The target was a GIY-YIG domain-containing protein from Clostridiaceae: MDKKLSRKEMIAQYKEAKLDMGVYRIKNVKTGKYLLGSTTDIKNIYNKFEFGAQTSTPGVFPRKLAADITEYGFDNFSIEVLELLDVKPEMTKSEIDEELKLLEDIWRDKLGKGNEY

The starting binder was an antibody Fv, numbered sequentially along each chain: VH: EVQLQESGPSLVKPSQTLSLTCSVTGDFMFFVEWSWIRKFPGNKLEYMGYIDESGSTHYHPSLKSRISITRDTSKNQHYLQLSSVTTEDTATYYCANYLGEYWGEGTLVTVSA VL: DIVLTQSPATLSVTPGDSVSLSCRASQSVDSYLHWYQQKSHESPRLLIKYAKTLASGIPSRFSGSGSGTDFTLSINSVETEDFGMYFCQQSDTDSDTFGGGTKLEIK

Predicted complex (target, then binder):
Amino acid sequence: MDKKLSRKEMIAQYKEAKLDMGVYRIKNVKTGKYLLGSTTDIKNIYNKFEFGAQTSTPGVFPRKLAADITEYGFDNFSIEVLELLDVKPEMTKSEIDEELKLLEDIWRDKLGKGNEY
Amino acid sequence: EVQLQESGPSLVKPSQTLSLTCSVTGDFMFFVEWSWIRKFPGNKLEYMGYIDESGSTHYHPSLKSRISITRDTSKNQHYLQLSSVTTEDTATYYCANYLGEYWGEGTLVTVSA
Amino acid sequence: DIVLTQSPATLSVTPGDSVSLSCRASQSVDSYLHWYQQKSHESPRLLIKYAKTLASGIPSRFSGSGSGTDFTLSINSVETEDFGMYFCQQSDTDSDTFGGGTKLEIK
């Protein structure tokens, strides 16, 4: 993290760190209820879900979702990417976080709160 | 695999602040809520509080004026501070995730003059 | 603040007996009630989550029932490794609480 990278290393790291960022939901396919979120690393959300399923550990998720996962099982949940953030190279980390929160709020308004955990 | 380990002093004098660290190894990045629990002599458990995914804290009402739970995600550590301790704070202190799927080994803290 | 009252405080049994442990809440906690076992010199172990769901790796002789204010942990045919403390814990509010515990001991 504190290591100073060469120009070549920075370019290679940028190309490999092609992270999909955006708004997602984790949805109970039997009930239609979901957890809405945003992230700078959509791959990590899938990895987290896989870890929880493989180890039977719903406690990796917030209390509301963990309760429902315990009742219905991981097999009855899906991860949906609702929108990817168009990340530009000049955006700062703070700007990215602000845009993700804005996108999440827009989706929360669009979907309504009736089924949100 | 996730492992939790409490660390800190085993002896604290009355009126001092008890400070404990929970170090998390393994697949720690997937867990969002961390709790502190203590076990008194006489086999009584007390849920002291937790820090949620947003960083908001939730404390037992009897401890609210004396307790602080914080975290440093870059170090994979969570912290407990309990101020103005008395001998009645002598207990084994545990950290755990929300559902108690993973617990630390616990650390005995004795408050004695 | 939700008070959880466990009874009996101590239960003396012979291996092979079937037993039930009670946990009563001062107000409804819906199904947000969990059971833990703690043996001497060990950390607590999750047995039952959300009143009735067996935790991973827990033998089927353990079961949980109840909702609202009255909850029961049942052990069908107690084995020697089952002796120790049993605690209920609620997570329905922001201020989680534990019951006072039941000691399961050999008669």

Every structure and outcome here was predicted by computation, and none was measured.

The first design changed heavy-chain phenylalanine 31 to valine, glutamate 53 to methionine and leucine 99 to phenylalanine. Phe31 had rested against target Phe51, Thr57, Gly59 and Val60, Glu53 had grazed target Pro62, and Leu99 had lain on target Gly59. Compared with the starting binder, the mutations produced far looser predicted binding. No reliable pose emerged, so the loss could not be traced to particular contacts.

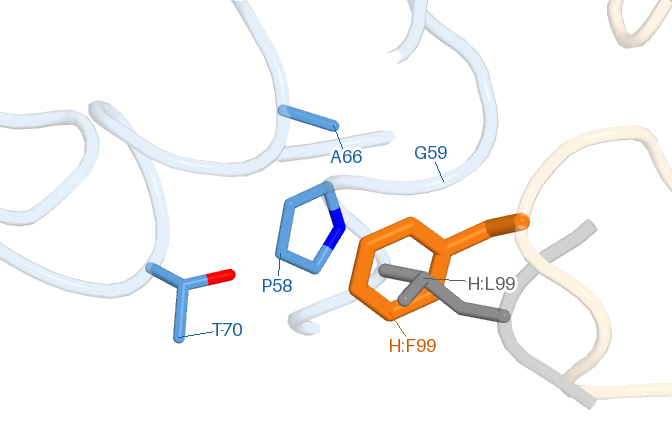
Heavy-chain leucine 99 to phenylalanine near target Pro58, Gly59, Ala66 and Thr70, with the old side chain gray, the new one orange and the target blue. Dashes in these pictures mark polar contacts in a single prediction; only those that persist from model to model count as bonds in the text.

The second design combined heavy-chain aspartate 27 to phenylalanine and phenylalanine 31 to tryptophan with light-chain tyrosine 50 to tryptophan. Asp27, like Phe31, had touched target Phe51. Light-chain Tyr50 had covered target Ala66, Ala67 and Thr70, hydrogen bonding to the Ala67 backbone. Prediction placed this design below the running best, still the starting binder. Its pose was uncertain, though three larger side chains may have been hard to accommodate together.

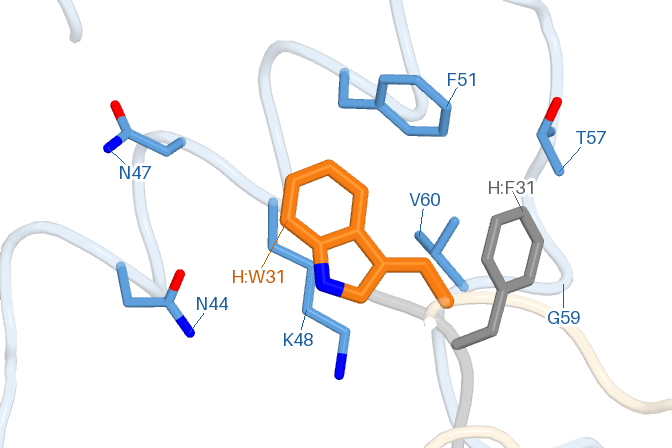
Heavy-chain phenylalanine 31 to tryptophan near target Lys48, Phe51, Thr57 and Val60.

The third design changed only light-chain tyrosine 50 to arginine, replacing the ring that lay over target Ala66, Ala67 and Thr70. Predicted binding got worse, and the binder found no dependable placement. Alanine and threonine offer methyl groups for nonpolar packing, so a charged side chain that is costly to strip of water probably suited this patch poorly.

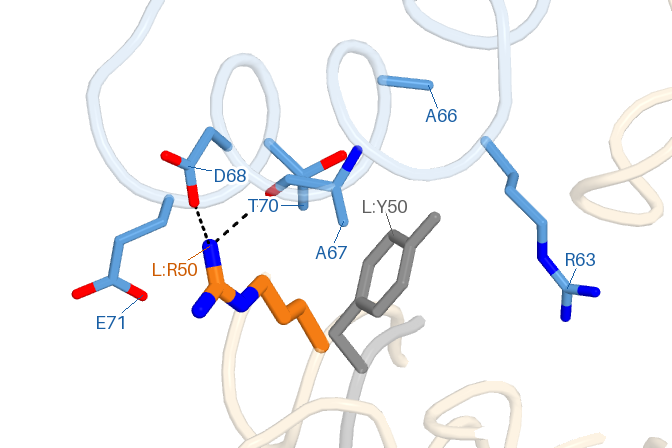
Light-chain tyrosine 50 to arginine near target Arg63, Ala66, Ala67 and Thr70.

The fourth design paired heavy-chain phenylalanine 31 to valine, at the contact with target Phe51 and its neighbors, with light-chain serine 91 to tyrosine. Ser91 had only brushed target Arg63. The pair greatly hurt predicted binding and left the pose unresolved. Valine 31 had now appeared in two much weaker designs, but never alone, so its share of the loss was unknown.

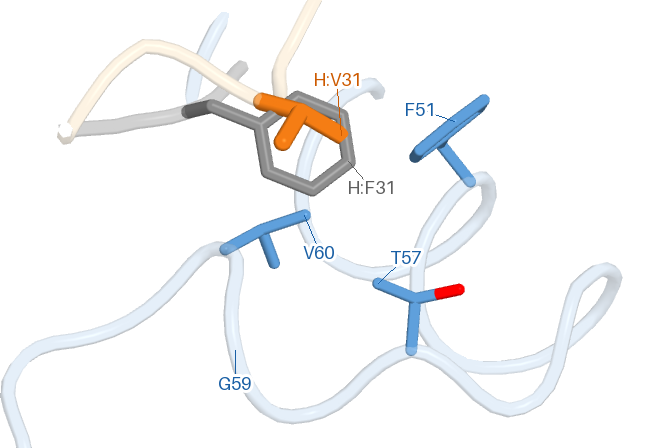
Heavy-chain phenylalanine 31 to valine near target Phe51, Thr57, Gly59 and Val60.

The fifth design changed heavy-chain phenylalanine 30 to serine, phenylalanine 31 to valine and glutamate 101 to phenylalanine. Phe30 had met target Asn47, Lys48, Phe51 and Val60, with a backbone hydrogen bond to Lys48. Glu101 had touched target Thr57 and hydrogen bonded to the Gly59 backbone. With these mutations in place, the modelled target was engaged far worse than by the running best. No pose could be trusted, but losing both nonpolar surface and a hydrogen-bond acceptor was a plausible cause.

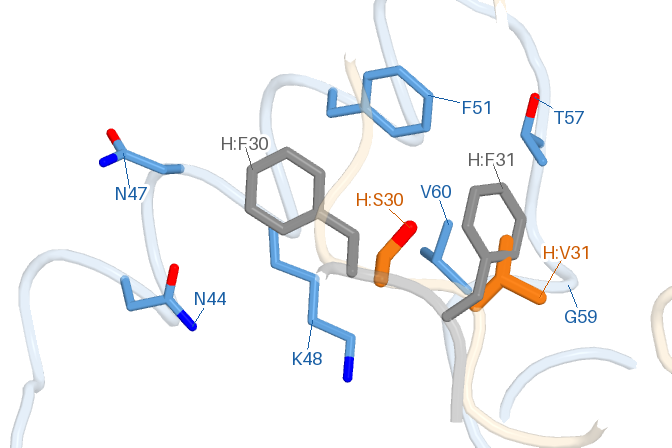
Heavy-chain phenylalanine 30 to serine and phenylalanine 31 to valine, laid onto the earlier pose, near target Asn47, Lys48, Phe51 and Val60.

The sixth design changed heavy-chain tyrosine 50 to arginine, tyrosine 98 to glutamine and leucine 99 to arginine. Both tyrosines had pressed against target Arg63, and Leu99 against target Gly59. The result was looser predicted binding than the running best, without a settled pose. Aromatic rings pair well with arginine's flat, positive end, and removing two while adding positive charges nearby may have made the site inhospitable to target Arg63.

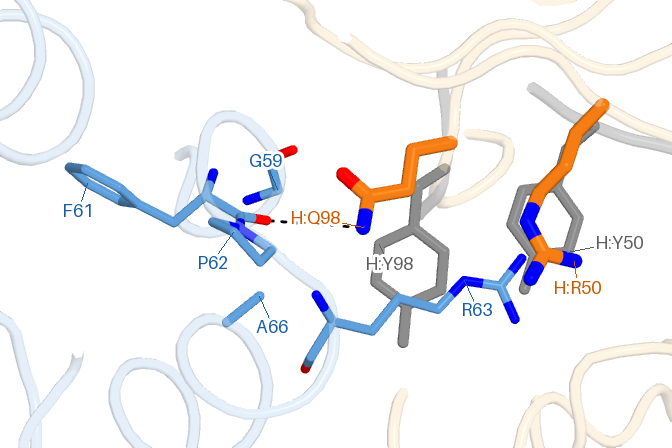
Heavy-chain tyrosine 98 to glutamine and tyrosine 50 to arginine near target Gly59, Phe61, Pro62 and Arg63.

The seventh design changed light-chain tyrosine 32 to glycine, removing a ring that had touched target Ala67. Prediction placed it about level with the running best, which was retained. Glycine made no lasting target contact. Heavy-chain Tyr50 gained a hydrogen bond to target Arg63, while heavy-chain Glu33 lost its salt bridge to that residue and light-chain Tyr50 lost its bond to the target Ala67 backbone. The ring seemed dispensable in this setting.

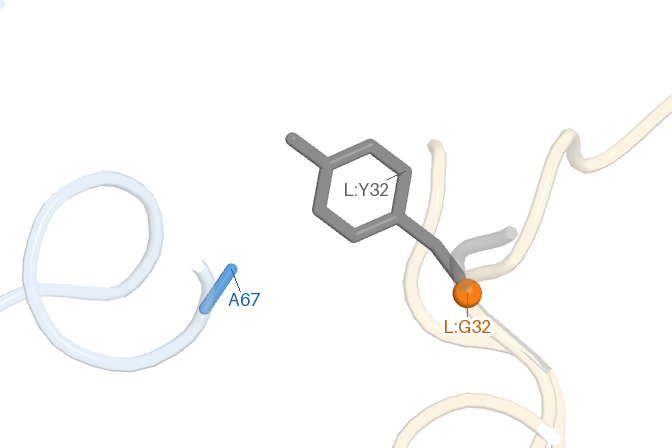
Light-chain tyrosine 32 to glycine near target Ala67.

The eighth design combined heavy-chain glutamate 33 to proline and leucine 99 to alanine with light-chain serine 91 to aspartate. Glu33 had formed a salt bridge with target Arg63, which Ser91 had skimmed, and Leu99 had contacted target Gly59. Predicted binding got far worse, and no convincing pose remained. The preceding design had tolerated losing that salt bridge, so proline's backbone restriction or either accompanying mutation may have mattered more.

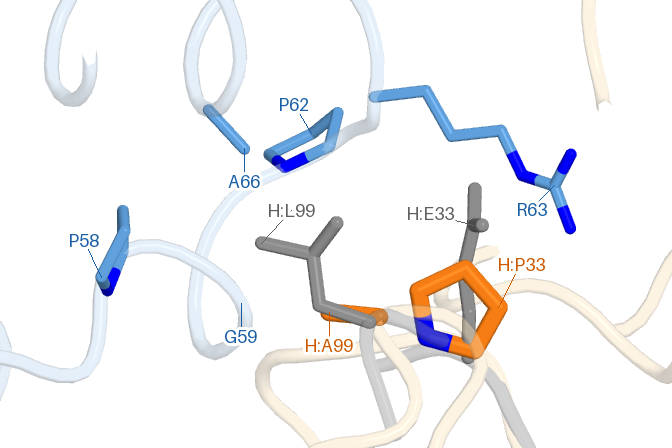
Heavy-chain glutamate 33 to proline and leucine 99 to alanine, laid onto the earlier pose, near target Gly59, Pro62 and Arg63.

The ninth design changed light-chain tyrosine 50 to methionine and aspartate 96 to tyrosine. Tyr50 had covered the patch around target Ala67, and Asp96 had formed a salt bridge with target Arg63. The pair helped predicted binding and became the running best.

Met50 kept contact with target Ala67 and Thr70, while Tyr96 only grazed Arg63. Heavy-chain Tyr98 gained packing on target Gly59 and hydrogen bonds to the Phe61 and Arg63 backbones. Meanwhile heavy-chain Glu33 lost its salt bridge, and Phe30 and Phe31 each shed a contact. Flexible, nonpolar methionine may have let the binder settle more favorably, although neither mutation was tested alone.

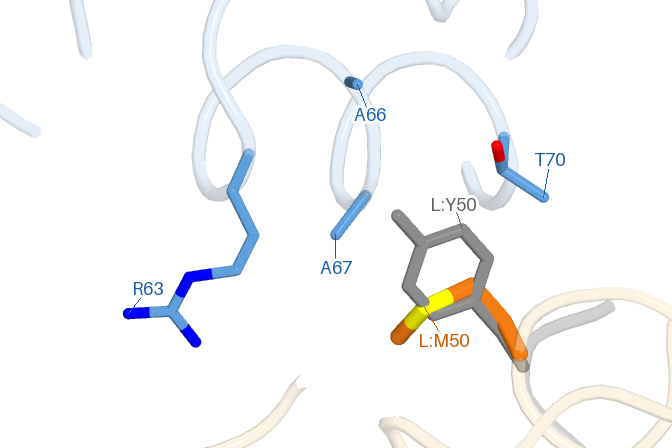
Light-chain tyrosine 50 to methionine near target Arg63, Ala66, Ala67 and Thr70.

The tenth design, built on this new running best, changed heavy-chain phenylalanine 30 to tryptophan and tyrosine 98 to phenylalanine. Phe30 had lain against target Asn47, Lys48 and Phe51. Tyr98 had touched target Gly59, Pro62 and Arg63 and hydrogen bonded to the backbone from Phe61 to Arg63. With both mutations in place, the target was predicted to be engaged far worse.

Trp30 made only glancing contact with target Lys48 and Val60. Phe98 packed against target Gly59, Arg63 and Ala66 but, lacking a hydroxyl, made none of the hydrogen bonds. Either loss could have contributed, a reminder that aromatic residues are not interchangeable.

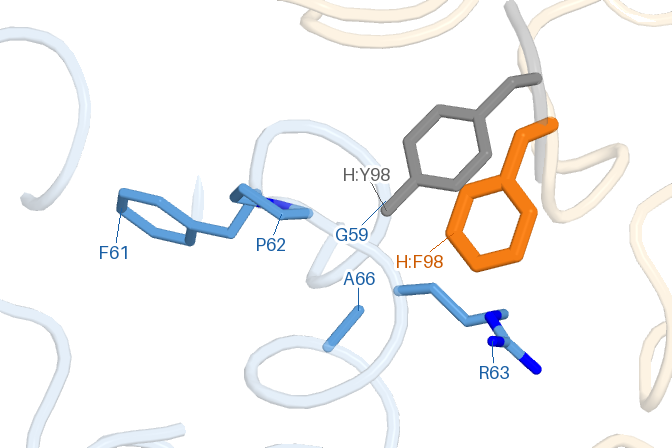
Heavy-chain tyrosine 98 to phenylalanine near target Gly59, Phe61, Pro62, Arg63 and Ala66.

The eleventh design changed heavy-chain aspartate 27 to valine, phenylalanine 31 to leucine and glutamate 101 to lysine. Asp27 had touched target Phe51, Phe31 had touched target Phe51, Thr57 and Val60, and Glu101 had held the target Gly59 backbone. These mutations produced far looser predicted binding than the running best, with no credible pose. Lysine cannot accept a hydrogen bond from a backbone amide as glutamate can, which made it one suspect.

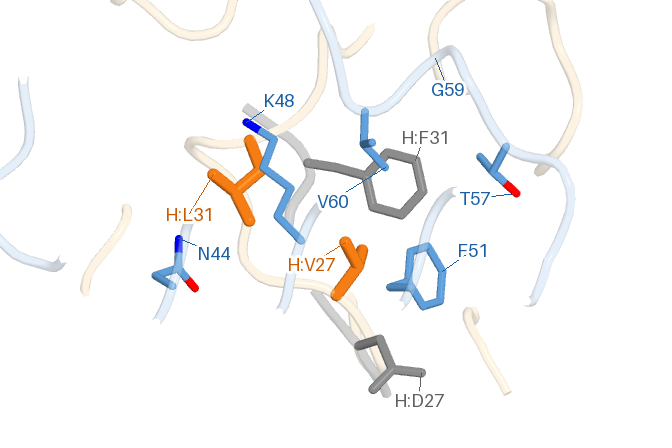
Heavy-chain phenylalanine 31 to leucine and aspartate 27 to valine, laid onto the earlier pose, near target Phe51, Thr57 and Val60.

The twelfth design paired heavy-chain glutamate 101 to serine with light-chain serine 56 to asparagine. Glu101 had contacted target Thr57 and Gly59, whereas light-chain Ser56 had scarcely reached target Ser56. Prediction placed the design far below the running best and left its pose in doubt. Serine was probably too short to replace glutamate's bond. All three replacements of Glu101 had accompanied large losses, though always alongside other mutations.

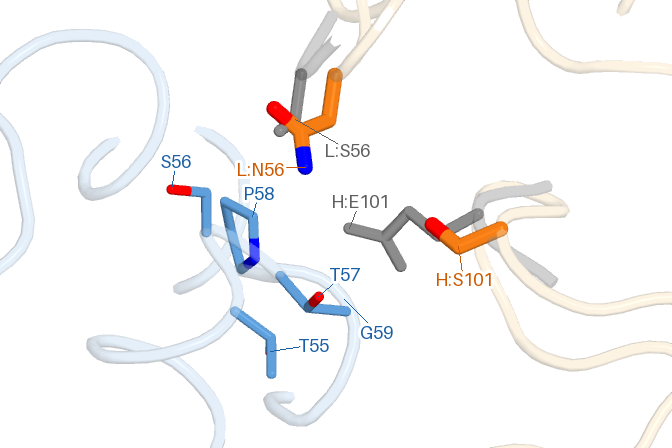
Heavy-chain glutamate 101 to serine and light-chain serine 56 to asparagine near target Ser56, Thr57, Pro58 and Gly59.

The thirteenth design changed light-chain tyrosine 32 to aspartate and methionine 50 back to tyrosine. In the running best, Tyr32 had touched target Arg63 and Ala67, and Met50 had touched target Ala67 and Thr70. Predicted binding got worse.

Tyr50 reached the same residues as methionine, but Asp32 had no persistent partner, and light-chain Asp92 lost its backbone hydrogen bond to target Arg63. Heavy-chain Phe30 and Leu99 gained contacts with target Val60 and Pro58, respectively. Since glycine had earlier been tolerated at position 32, the cause may have been the unpaired charge or the reversal at position 50, rather than the missing ring alone.

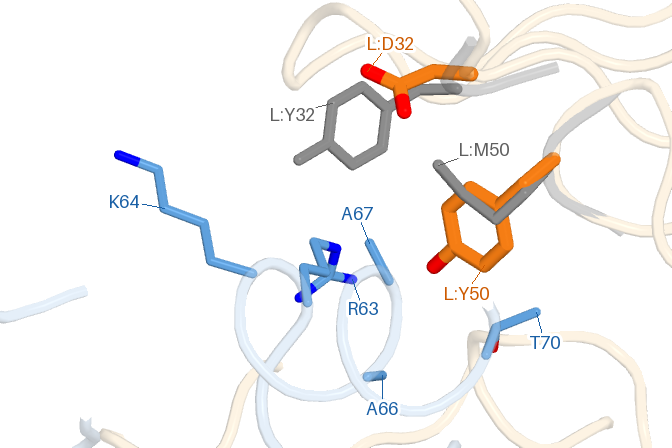
Light-chain methionine 50 to tyrosine and tyrosine 32 to aspartate near target Arg63, Ala67 and Thr70.

The fourteenth design changed light-chain threonine 53 to asparagine, serine 91 to asparagine and aspartate 92 to tyrosine. Thr53 had rested on target Thr70, and the backbones of Ser91 and Asp92 had hydrogen bonded to target Arg63. The mutations greatly helped predicted binding, and all three entered the running best.

Asn53 stayed on target Thr70. Asn91 kept its backbone bond and added packing against target Arg63, Tyr92 touched that arginine lightly, and light-chain Asp94 gained a salt bridge to it. A better-fitting pocket for Arg63 was a likely explanation, though no single mutation could be credited.

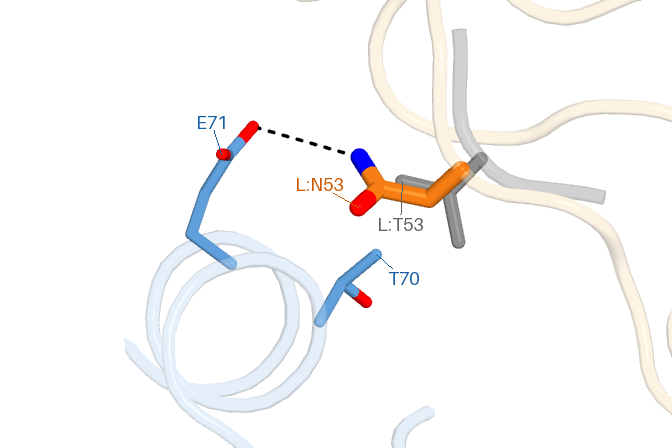
Light-chain threonine 53 to asparagine near target Thr70 and Glu71.

The fifteenth design changed only heavy-chain aspartate 27 to valine, at a contact with target Phe51. The target was predicted to be engaged about as well as by the running best, and the mutation was not kept. Val27 still touched Phe51. Heavy-chain Val2 and Val32 gained contacts with target Phe51 and Val60, respectively, and the heavy-chain Phe30 backbone bonded to target Lys48. Position 27 appeared to accept either charged or nonpolar chemistry.

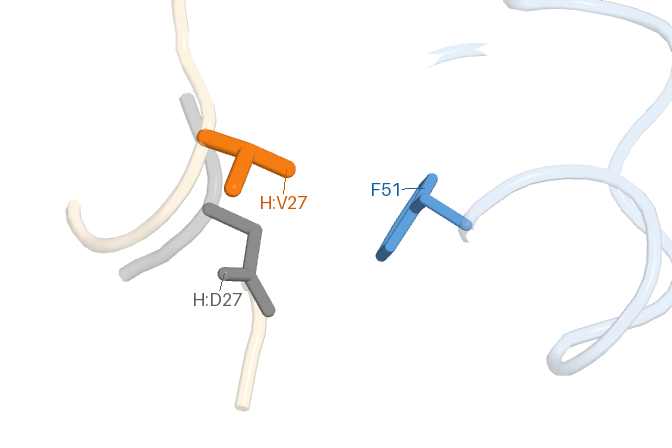
Heavy-chain aspartate 27 to valine near target Phe51.

The sixteenth design changed heavy-chain tyrosine 102 to tryptophan. Tyr102 had both packed against and hydrogen bonded to target Thr57. The mutation produced roughly equivalent predicted binding and was not carried forward.

Trp102 spread across target Phe51, Thr57 and Val60 but lacked the hydrogen bond. In the heavy chain, Phe28 reached target Phe51, and the Met29 and Phe31 backbones bonded to target Asn44 and Lys48, while Asp27, Phe30 and Phe31 each lost a contact. Gains and losses apparently balanced.

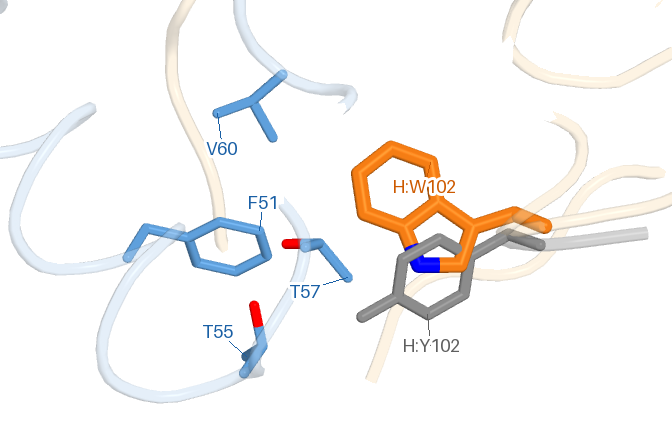
Heavy-chain tyrosine 102 to tryptophan near target Phe51, Thr55, Thr57 and Val60.

The seventeenth design changed heavy-chain phenylalanine 31 to asparagine, removing the ring from target Phe51, Thr57 and Val60. Prediction placed it above the running best, and the mutation was kept.

Asn31 hydrogen bonded through its backbone to target Lys48. Heavy-chain Phe28 now packed against target Phe51 and Val60, and heavy-chain Val2 against Phe51. Heavy-chain Tyr102 lost its hydrogen bond to target Thr57, and light-chain Thr93 its backbone bond to target Arg63. A small polar residue at position 31 probably let the loop rearrange so that Phe28 covered the nonpolar patch. The valine, leucine and tryptophan tried there earlier were all hydrophobic and accompanied by other mutations, so they had never shown that phenylalanine was required.

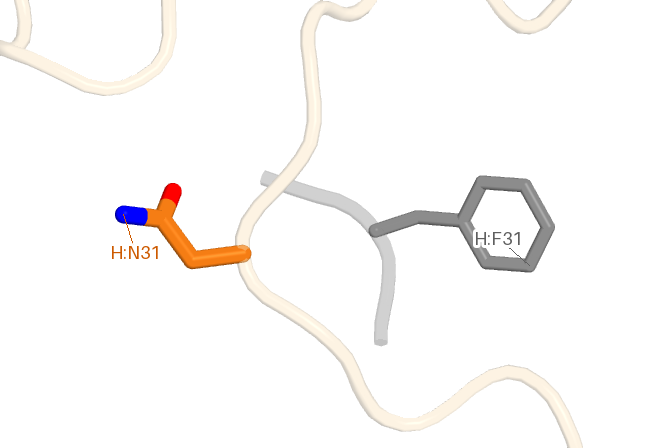
Heavy-chain phenylalanine 31 to asparagine, with the old binder laid onto the new pose and no target residue close enough to be drawn.

This design was the best overall, with a confidently modelled interface and far better predicted binding than the start. It carried heavy-chain Asn31 and light-chain Met50, Asn53, Asn91, Tyr92 and Tyr96.

Its sequence was: VH: EVQLQESGPSLVKPSQTLSLTCSVTGDFMFNVEWSWIRKFPGNKLEYMGYIDESGSTHYHPSLKSRISITRDTSKNQHYLQLSSVTTEDTATYYCANYLGEYWGEGTLVTVSA VL: DIVLTQSPATLSVTPGDSVSLSCRASQSVDSYLHWYQQKSHESPRLLIKMAKNLASGIPSRFSGSGSGTDFTLSINSVETEDFGMYFCQQNYTDSYTFGGGTKLEIK

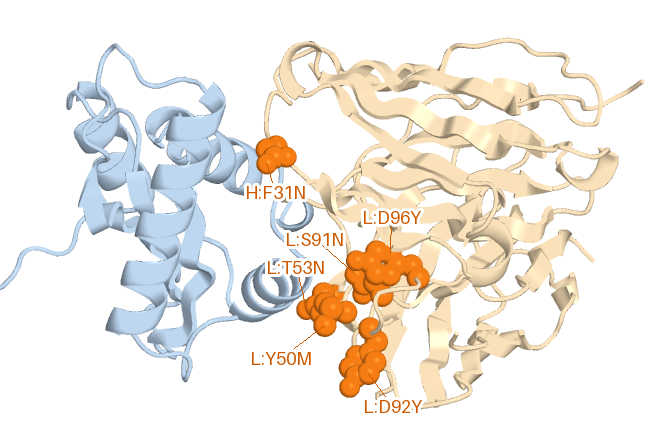
The whole final complex, with the target pale blue, the binder pale orange and side chains that differ from the start as orange spheres.

Taken together, the predictions favored a binder that surrounded target Arg63 with aromatic rings, hydrogen-bond acceptors and a well-placed acid, supplied here by heavy-chain Tyr98 and light-chain Tyr32, Asn91, Tyr92, Asp94 and Tyr96. They favored side chains able to bond to the target backbone, namely heavy-chain Glu101 at Gly59 and Tyr98 at Phe61 and Arg63. Target Phe51 and Val60 were best covered by nonpolar groups, notably heavy-chain Phe28 and Phe30, with a small polar residue at heavy-chain position 31. Target Ala67 and Thr70 suited an uncharged partner such as light-chain Met50.

The predictions argued against arginine at light-chain position 50. Less firmly, because the mutations came in groups, they argued against adding positive charge near target Arg63 or replacing heavy-chain Phe30, Tyr98 or Glu101. Extra hydrophobicity at heavy-chain position 27 or bulk at 102 brought no clear predicted gain.